Remodelling a nanobody interface with a bacterial monooxygenase

The starting design is a nanobody that lays its CDR3 loop along a strand of its target, an antibiotic biosynthesis monooxygenase from Pseudomonadota, while its framework and other loops rest against nearby helices. All structures and binding outcomes here are computed rather than measured.

Target: MAAGVILEVKAKPGTGDELVAFFRSILPETRAHDGCTSVETLRNSDDPDLVVVVEVWESREQYEKYLAWQRDRGTSARLIGRLAESPSIRHFELTDA

Starting nanobody: EVQLVESGGGVVQPGGSLRLSCAASGFTSIINIMYWYRQAAGIERELIASIDIDGTTKYVDSVKGRFTISRDNSENTMYLQMNSLRAEDTGLYYCAAEEKNPYRTREYWGQGTLVTVSS

Structure prediction before any mutation:
């Protein structure tokens, strides 16, 4: 069953544009990663520092391997250094609705 | 509230040893993996070691053979044994932990403990 992932992040105050630019720089590689079906980056209309990344993967296992890879190469640490709050990753199964 | 508290930092001579601890509290789910990051002045934070719940460890090349990560799952505590310390190991050492349940993954960080290797 295809896996959905919602990553919610809050940029340090006033740095939402820089956070979006960071995602712009890294997400092309994510889209090319084995098992990644789609990635969409959303920014809250009322809070420009709140960004949500919505992802679809062929499996949760492939996503978890990708996450570990980003951790091991230091990309996760660079993302975290831009945030005001701990990131939240929520996991889903796609449905036929 | 989730908290990660580092301790054990200090001043040490080159070739010396230190042991860092990271005590985790306030978690309501499994702490799946814990890590140490380090940040030297003027340099971005880098991952140096990780350990998962099964005890599988990973290290960056610059610390392999000198640093040993371990964890006590019953106490939710992680350790970093640092031997053969060098001046380039000076920096602020942060612990981090991934809390995981079937629905959510969260990552948390401590405030850091300073390690100074003075030559």
């Amino acid at each position: 069953m295809a896996a959905g992932v919602i990553l919610e992040v809050k940029a340090k105050p006033g740095t939402g544009d820089e956070l979006v630019a960071f995602f712009r720089s890294i997400l092309p590689e994510t889209r090319a990663h084995d098992g990644c079906t789609s990635v969409e980056t959303l920014r809250n209309s009322d809070d420009p520092d709140l960004v949500v990344v919505v992802e679809v993967w062929e499996s949760r296992e492939q996503y978890e391997k990708y996450l570990a890879w980003q951790r091991d190469r230091g990309t996760s640490a660079r993302l975290i250094g831009r945030l005001a709050e701990s990131p939240s990753i929520r996991h889903f199964e796609l449905t036929d609705a | 509230e989730v908290q990660l508290v580092e301790s054990g930092g200090g001043v040490v001579q080159p070739g010396g040893s230190l042991r860092l601890s990271c005590a985790a509290s306030g978690f309501t789910s499994i702490i799946n993996i814990m890590y140490w990051y380090r940040q030297a002045a003027g340099i971005e934070r880098e991952l140096i070691a990780s350990i998962d719940i099964d005890g599988t460890t990973k290290y960056v090349d610059s610390v392999k053979g000198r640093f040993t990560i371990s964890r006590d799952n019953s106490e939710n505590t992680m350790y970093l044994q640092m031997n053969s310390l060098r001046a380039e190991d000076t920096g602020l050492y942060y612990c981090a932990a991934e809390e995981k349940n079937p629905y959510r993954t969260r990552e948390y960080w401590g405030q850091g403990t300073l390690v100074t290797v003075s030559s």

Numbering runs sequentially along each chain, not by an antibody scheme. In CDR3, the backbones of Tyr103 and Thr105 pair with those of target His91 and Ile89, and Lys100 forms a salt bridge with target Glu64. Binder Glu44, Lys58 and Glu98 form salt bridges with target Arg78, Asp72 and Arg71, respectively. Framework Trp109 lies against target Ile80, Ser86 and Pro87. This design is the initial reference. Each variant is made from the current reference and replaces it only if predicted to bind better.

With Y103F and R104S, predicted binding is weaker. Phenylalanine could in principle keep the backbone pairing, but serine is probably too short to reproduce the packing of binder Arg104 against target Arg90. The complex is too uncertain to confirm either idea.

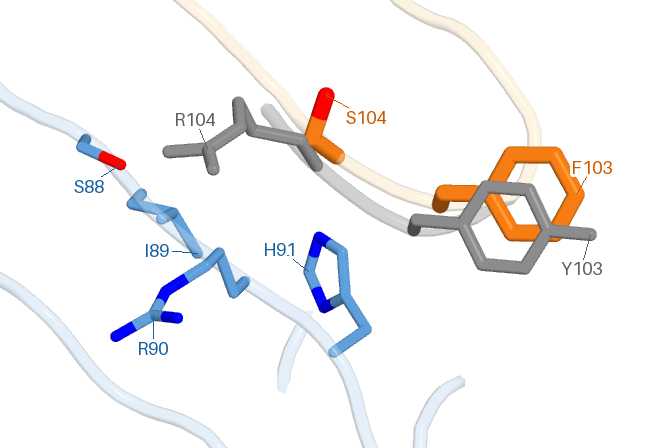
Y103F and R104S are shown near target Ser88, Arg90 and His91, with old side chains gray, new ones orange and target residues blue. These views use one predicted model apiece and draw its polar contacts as dashes; the text follows the consensus of the predictions, so the two can differ.

The combination Y35W, R104Q, T105K and R106M is predicted to diminish binding. It replaces side chains that hydrogen-bond to target Arg71, Ser88 and His91. Disturbing those bonds may be costly, although no reliable pose emerges to show their fate.

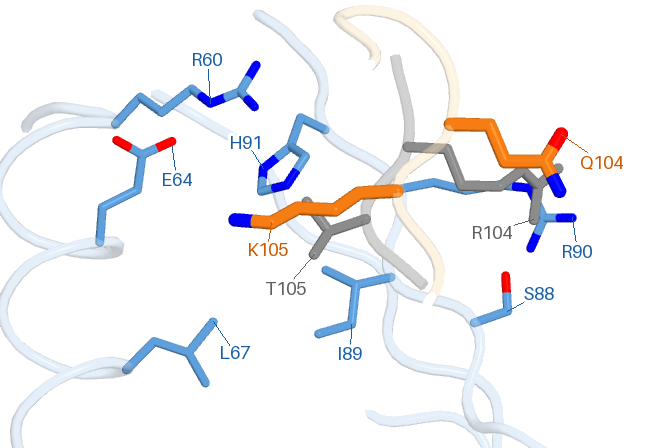
T105K and R104Q appear with target Arg60, Glu64, Ser88 and His91.

Together, Y35W and K58R are predicted to be about neutral, so the reference stays. They conserve an aromatic ring where the binder meets target Arg71 and a positive charge where it meets Asp72. That may explain the tolerance, but the new contacts are uncertain.

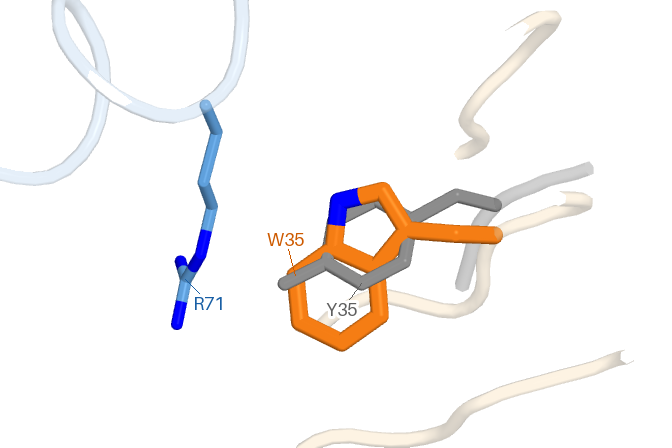
Y35W is shown beside target Arg71.

A variant carrying T105Q and R106Q is expected to be a weaker binder. Binder Arg106 only grazes the target, whereas Thr105 hydrogen-bonds to target His91 from the paired strand. A longer glutamine may fit there poorly, though the variant cannot be placed reliably.

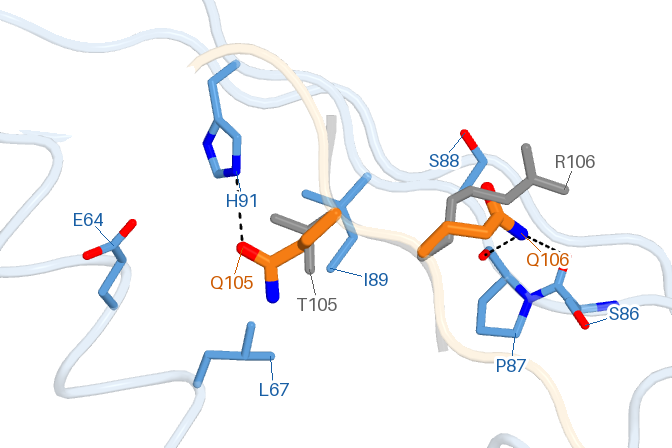
T105Q and R106Q are drawn with target Ser86, Pro87, Ser88, Ile89 and His91.

P102R with E107W is predicted to boost binding, and this variant becomes the reference. Both positions keep their backbone-mediated hydrogen bonds, to target Arg60 and Ser86. Trp107 adds packing against target Leu67, Ile80, Pro87 and Ile89, a nonpolar patch that plausibly suits it better than a charged glutamate. Binder Lys58 also gains packing against target Asp72. The share due to each mutation is unresolved.

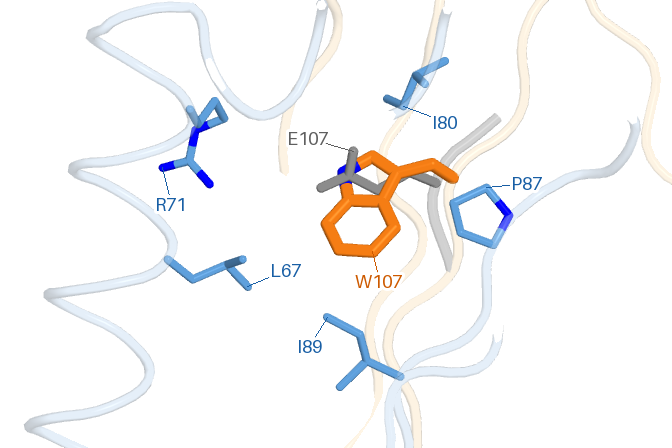
E107W is shown among target Leu67, Arg71, Ile80, Pro87 and Ile89.

After K58Y and Y103H, predicted binding is much weaker. Tyrosine lacks the charge with which binder Lys58 pairs with target Asp72. That is one possible cost, but without a dependable structure the part played by histidine remains open.

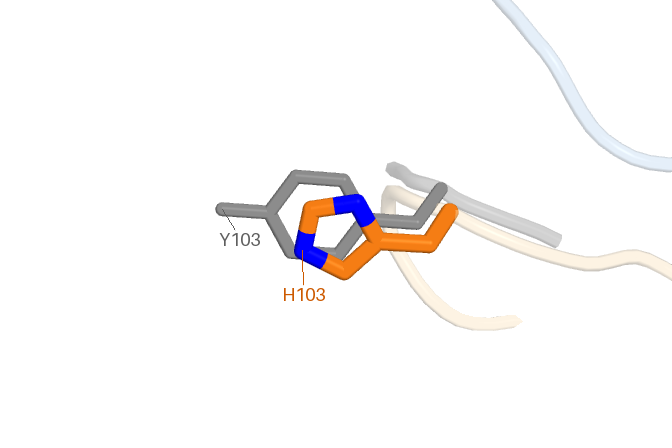
Y103H is shown with no target residue near enough to draw.

K58H and R102D are jointly predicted to be deleterious. Binder His58 merely brushes target Asp72, giving up the salt bridge and packing. Binder Asp102 retains the backbone hydrogen bond to target Arg60, so the visible loss is at position 58, although the charge reversal may also matter.

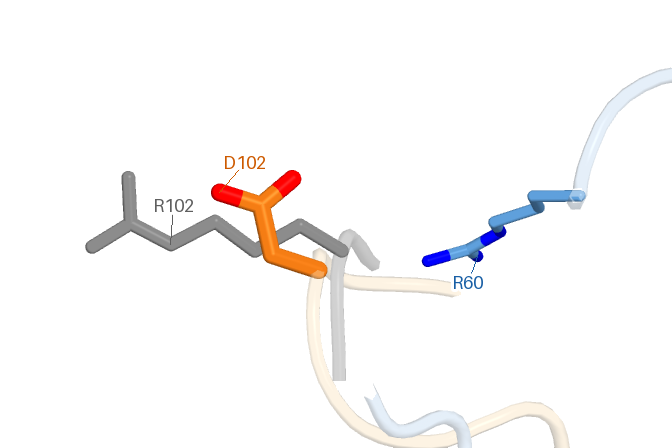
R102D appears beside target Arg60.

The pair R106K and W107Y is predicted to diminish binding sharply. Both mutations look conservative, and binder Arg106 has little contact to lose. Tyrosine, smaller than tryptophan and tipped with a hydroxyl, may suit the target's nonpolar patch less well, but the pose is too uncertain to tell.

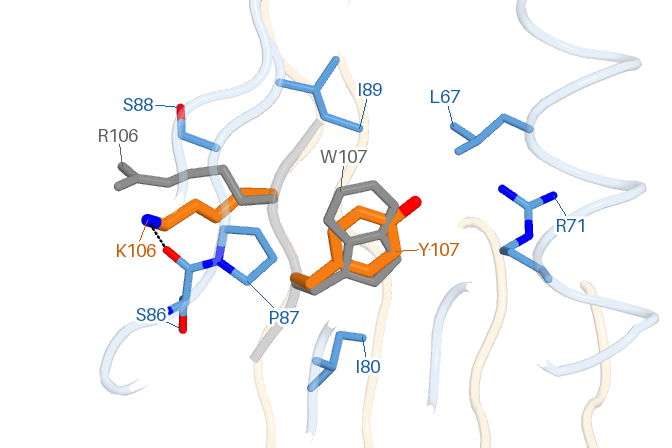
R106K and W107Y are drawn with target Leu67, Ile80, Pro87, Ser88 and Ile89.

With R104E and Y108N, predicted binding is stronger, and both pass into the reference. Binder Arg104 lies against target Arg90, bringing like charges together; Glu104 removes that pairing and rests against target Ser88. Binder Asn108 exchanges packing against target Ser86 for a hydrogen bond. Relief of repulsion may contribute, but it does not ensure a gain, since the earlier variants containing Ser104 or Gln104 also remove the charge.

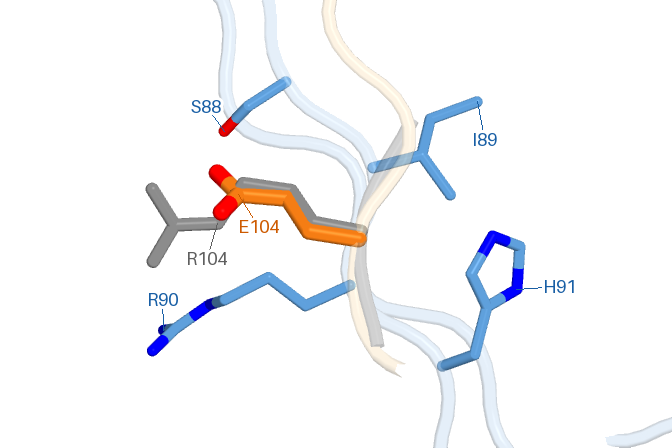
R104E is shown with target Ser88, Ile89, Arg90 and His91.

N101G and W107I give a variant expected to be a much weaker binder. Position 101 still scarcely reaches target Arg60. Binder Ile107 keeps the bond to target Ser86 but loses the tryptophan's packing against Leu67, Pro87 and Ile89, along with a backbone bond to Pro87. Binder Ile33 also loses its packing against target Arg71. The sparser interface is a plausible cause in this setting.

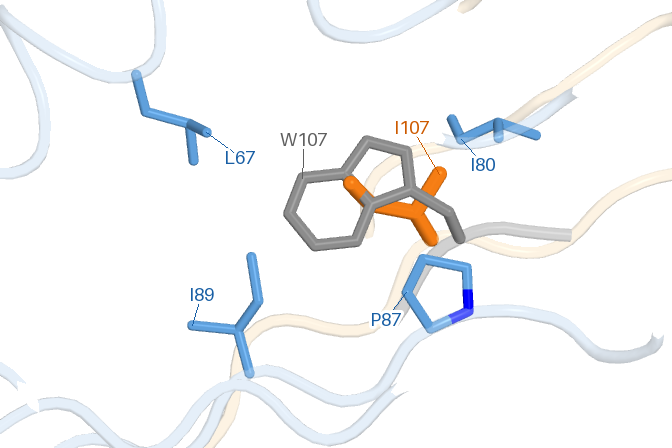
W107I appears among target Leu67, Ile80, Pro87 and Ile89.

The set I53D, K100S, N101G and W107I is predicted to be beneficial and becomes the reference. Binder Ile107 again lacks the tryptophan's packing, and Ser100 gives up the salt bridge to target Glu64. However, binder Gly101 now makes a backbone hydrogen bond to target Arg60, and binder Thr105 gains packing against target Ile89.

Only I53D and K100S distinguish this variant from the preceding one, so together they account for the reversal. Position 53 makes no consistent target contact before or after. One possibility is that removing the long lysine lets the loop settle near the positively charged target Arg60, though an indirect effect of Asp53 cannot be excluded.

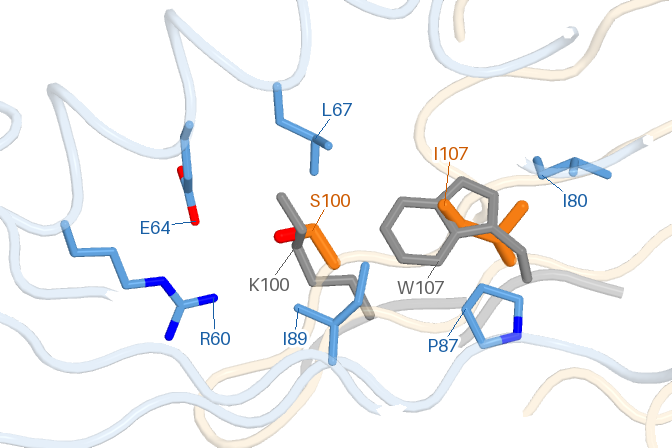
W107I and K100S are shown with target Arg60, Glu64, Leu67, Ile80, Pro87 and Ile89.

G101Y with I107F is predicted to be strongly deleterious. Both backbone bonds survive, Phe107 gains packing against target Ile80 and Pro87, and binder Glu98 gains packing against target Arg71. Yet binder Ile33, Tyr37 and Leu47 lose theirs against target Arg71, Ile80 and Asp72, respectively. The local gains may come at the price of how the rest of the nanobody sits.

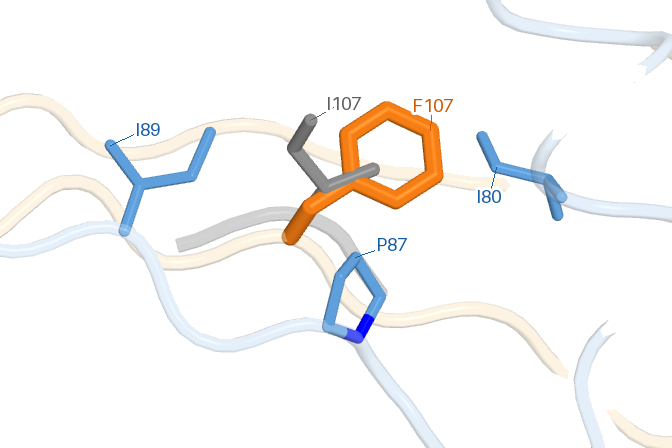
I107F is drawn beside target Ile80, Pro87 and Ile89.

For E98D and S100H, predicted binding is far weaker. Aspartate keeps the charge of binder Glu98 but may be too short to bridge to target Arg71, while histidine restores bulk near target Arg60 and Glu64. No trustworthy pose is available to test either explanation.

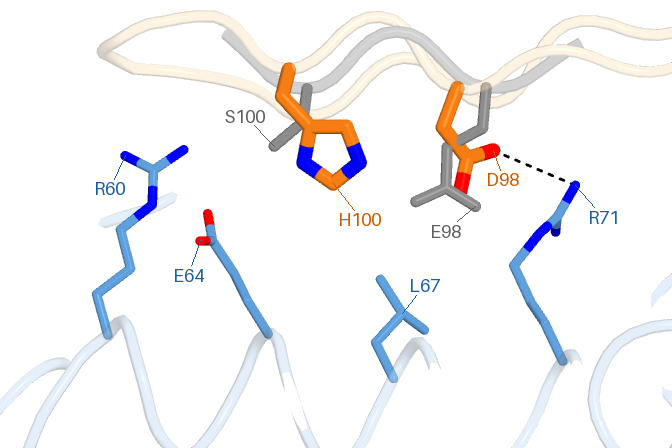
E98D and S100H appear with target Arg60, Glu64, Leu67 and Arg71.

Introducing G101E and R102Q is predicted to diminish binding greatly. Both positions lose their backbone bonds to target Arg60 and cease to contact the target consistently, and binder Tyr37 loses its packing against target Ile80. Side chains can apparently influence even backbone contacts, perhaps by changing the loop's shape.

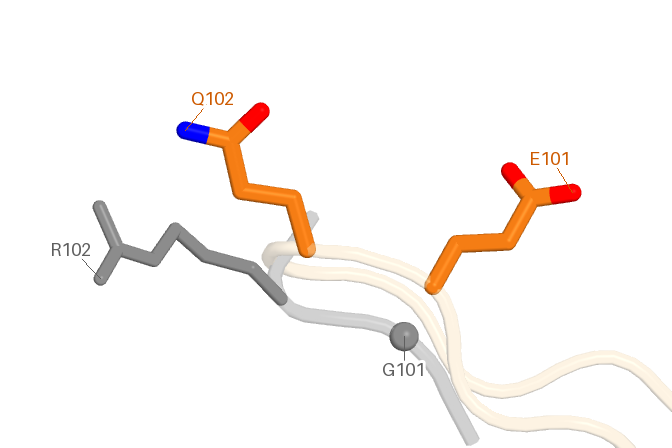
G101E and R102Q are shown with the old binder laid onto the new pose and no target residue near enough to draw.

With Y103T and I107K, the nanobody is expected to be a much weaker binder. The replaced residues hydrogen-bond through the backbone to target His91 and Ser86. Lysine would bring a charge to the nonpolar patch, a plausible penalty, although the variant's placement is uncertain.

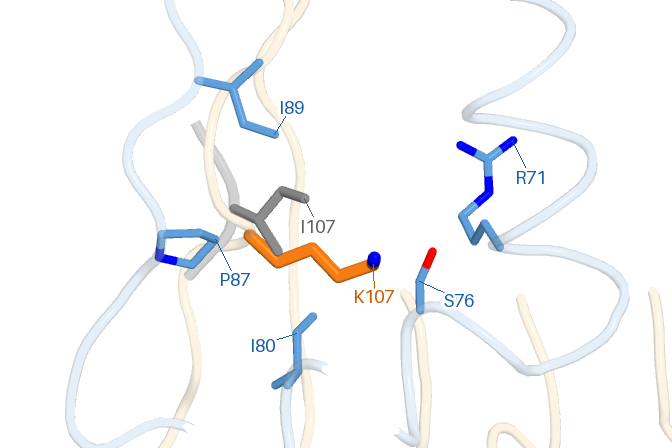
I107K is laid onto the reference pose, near target Arg71, Ser76, Ile80, Pro87 and Ile89.

Y103R and N108E are predicted to boost binding, and the reference takes on both. Binder Arg103 keeps the backbone pairing with target His91, and binder Glu108 hydrogen-bonds to target Ser86 just as asparagine does. These unchanged contacts do not explain the gain.

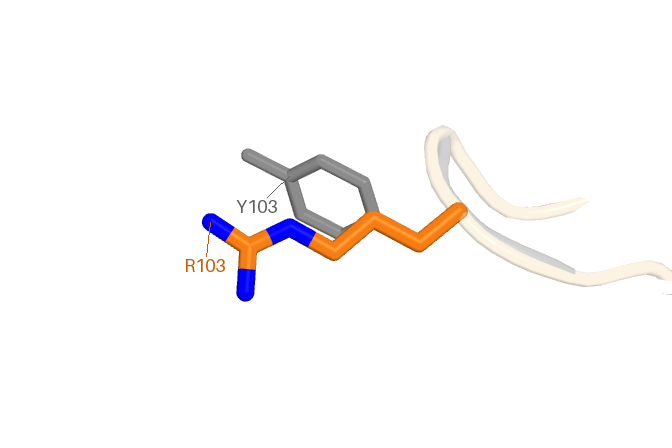
Y103R is shown with no target residue within drawing range.

R102E together with T105I is predicted to be highly deleterious. Isoleucine is branched like threonine but has no hydroxyl to offer target His91, and glutamate reverses the charge at a position bonded to target Arg60. Either could matter, and the modelled complex is too doubtful to decide.

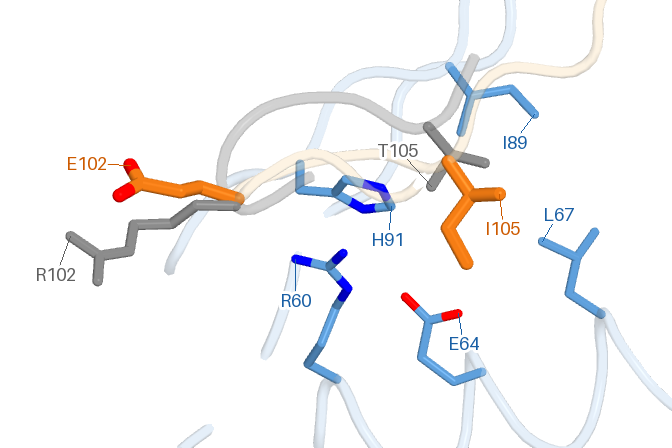
T105I and R102E are laid onto the reference pose, with target Arg60, Glu64, Leu67, Ile89 and His91.

The best design is therefore the reference that acquires Y103R and N108E. Relative to the start it carries I53D, K100S, N101G, P102R, Y103R, R104E, E107I and Y108E. Its interface is modelled with confidence, and its predicted binding is much stronger.

Final nanobody: EVQLVESGGGVVQPGGSLRLSCAASGFTSIINIMYWYRQAAGIERELIASIDDDGTTKYVDSVKGRFTISRDNSENTMYLQMNSLRAEDTGLYYCAAEESGRRETRIEWGQGTLVTVSS

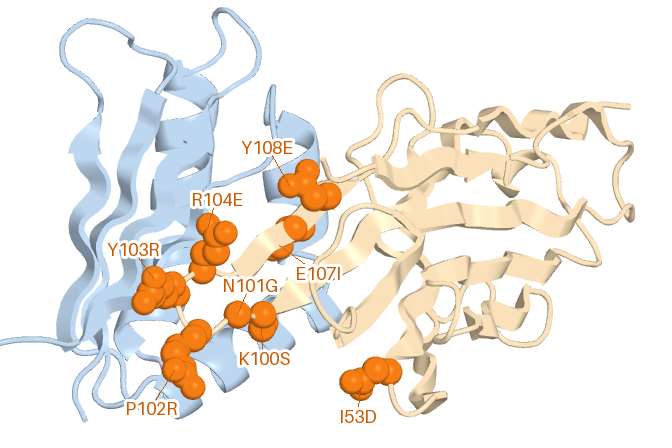
The whole final complex shows the target in pale blue, the binder in pale orange and side chains that differ from the start as orange spheres.

Against this target, the predictions favor a CDR3 held by backbone hydrogen bonds: binder positions 101 and 102 to target Arg60, 103 to His91, 105 to Ile89, and 107 to Ser86. The preferred loop has small residues at 100 and 101, arginines at 102 and 103, glutamate at 104, threonine at 105 and a polar partner for target Ser86 at 108. Position 107 suits a nonpolar side chain, with tryptophan or isoleucine succeeding according to the surrounding sequence. Outside this stretch, binder Lys58 and Glu98 complement target Asp72 and Arg71, while binder Ile33, Tyr35, Tyr37, Leu47 and Trp109 supply packing.

The predictions disfavor variants that remove the positive charge at 58, shorten Glu98, replace Arg102 or Thr105, or put lysine at 107, and more aromatic bulk in the loop is no sure gain. Because every variant changes several residues, these preferences apply most safely to combinations that keep both the loop and the framework seated.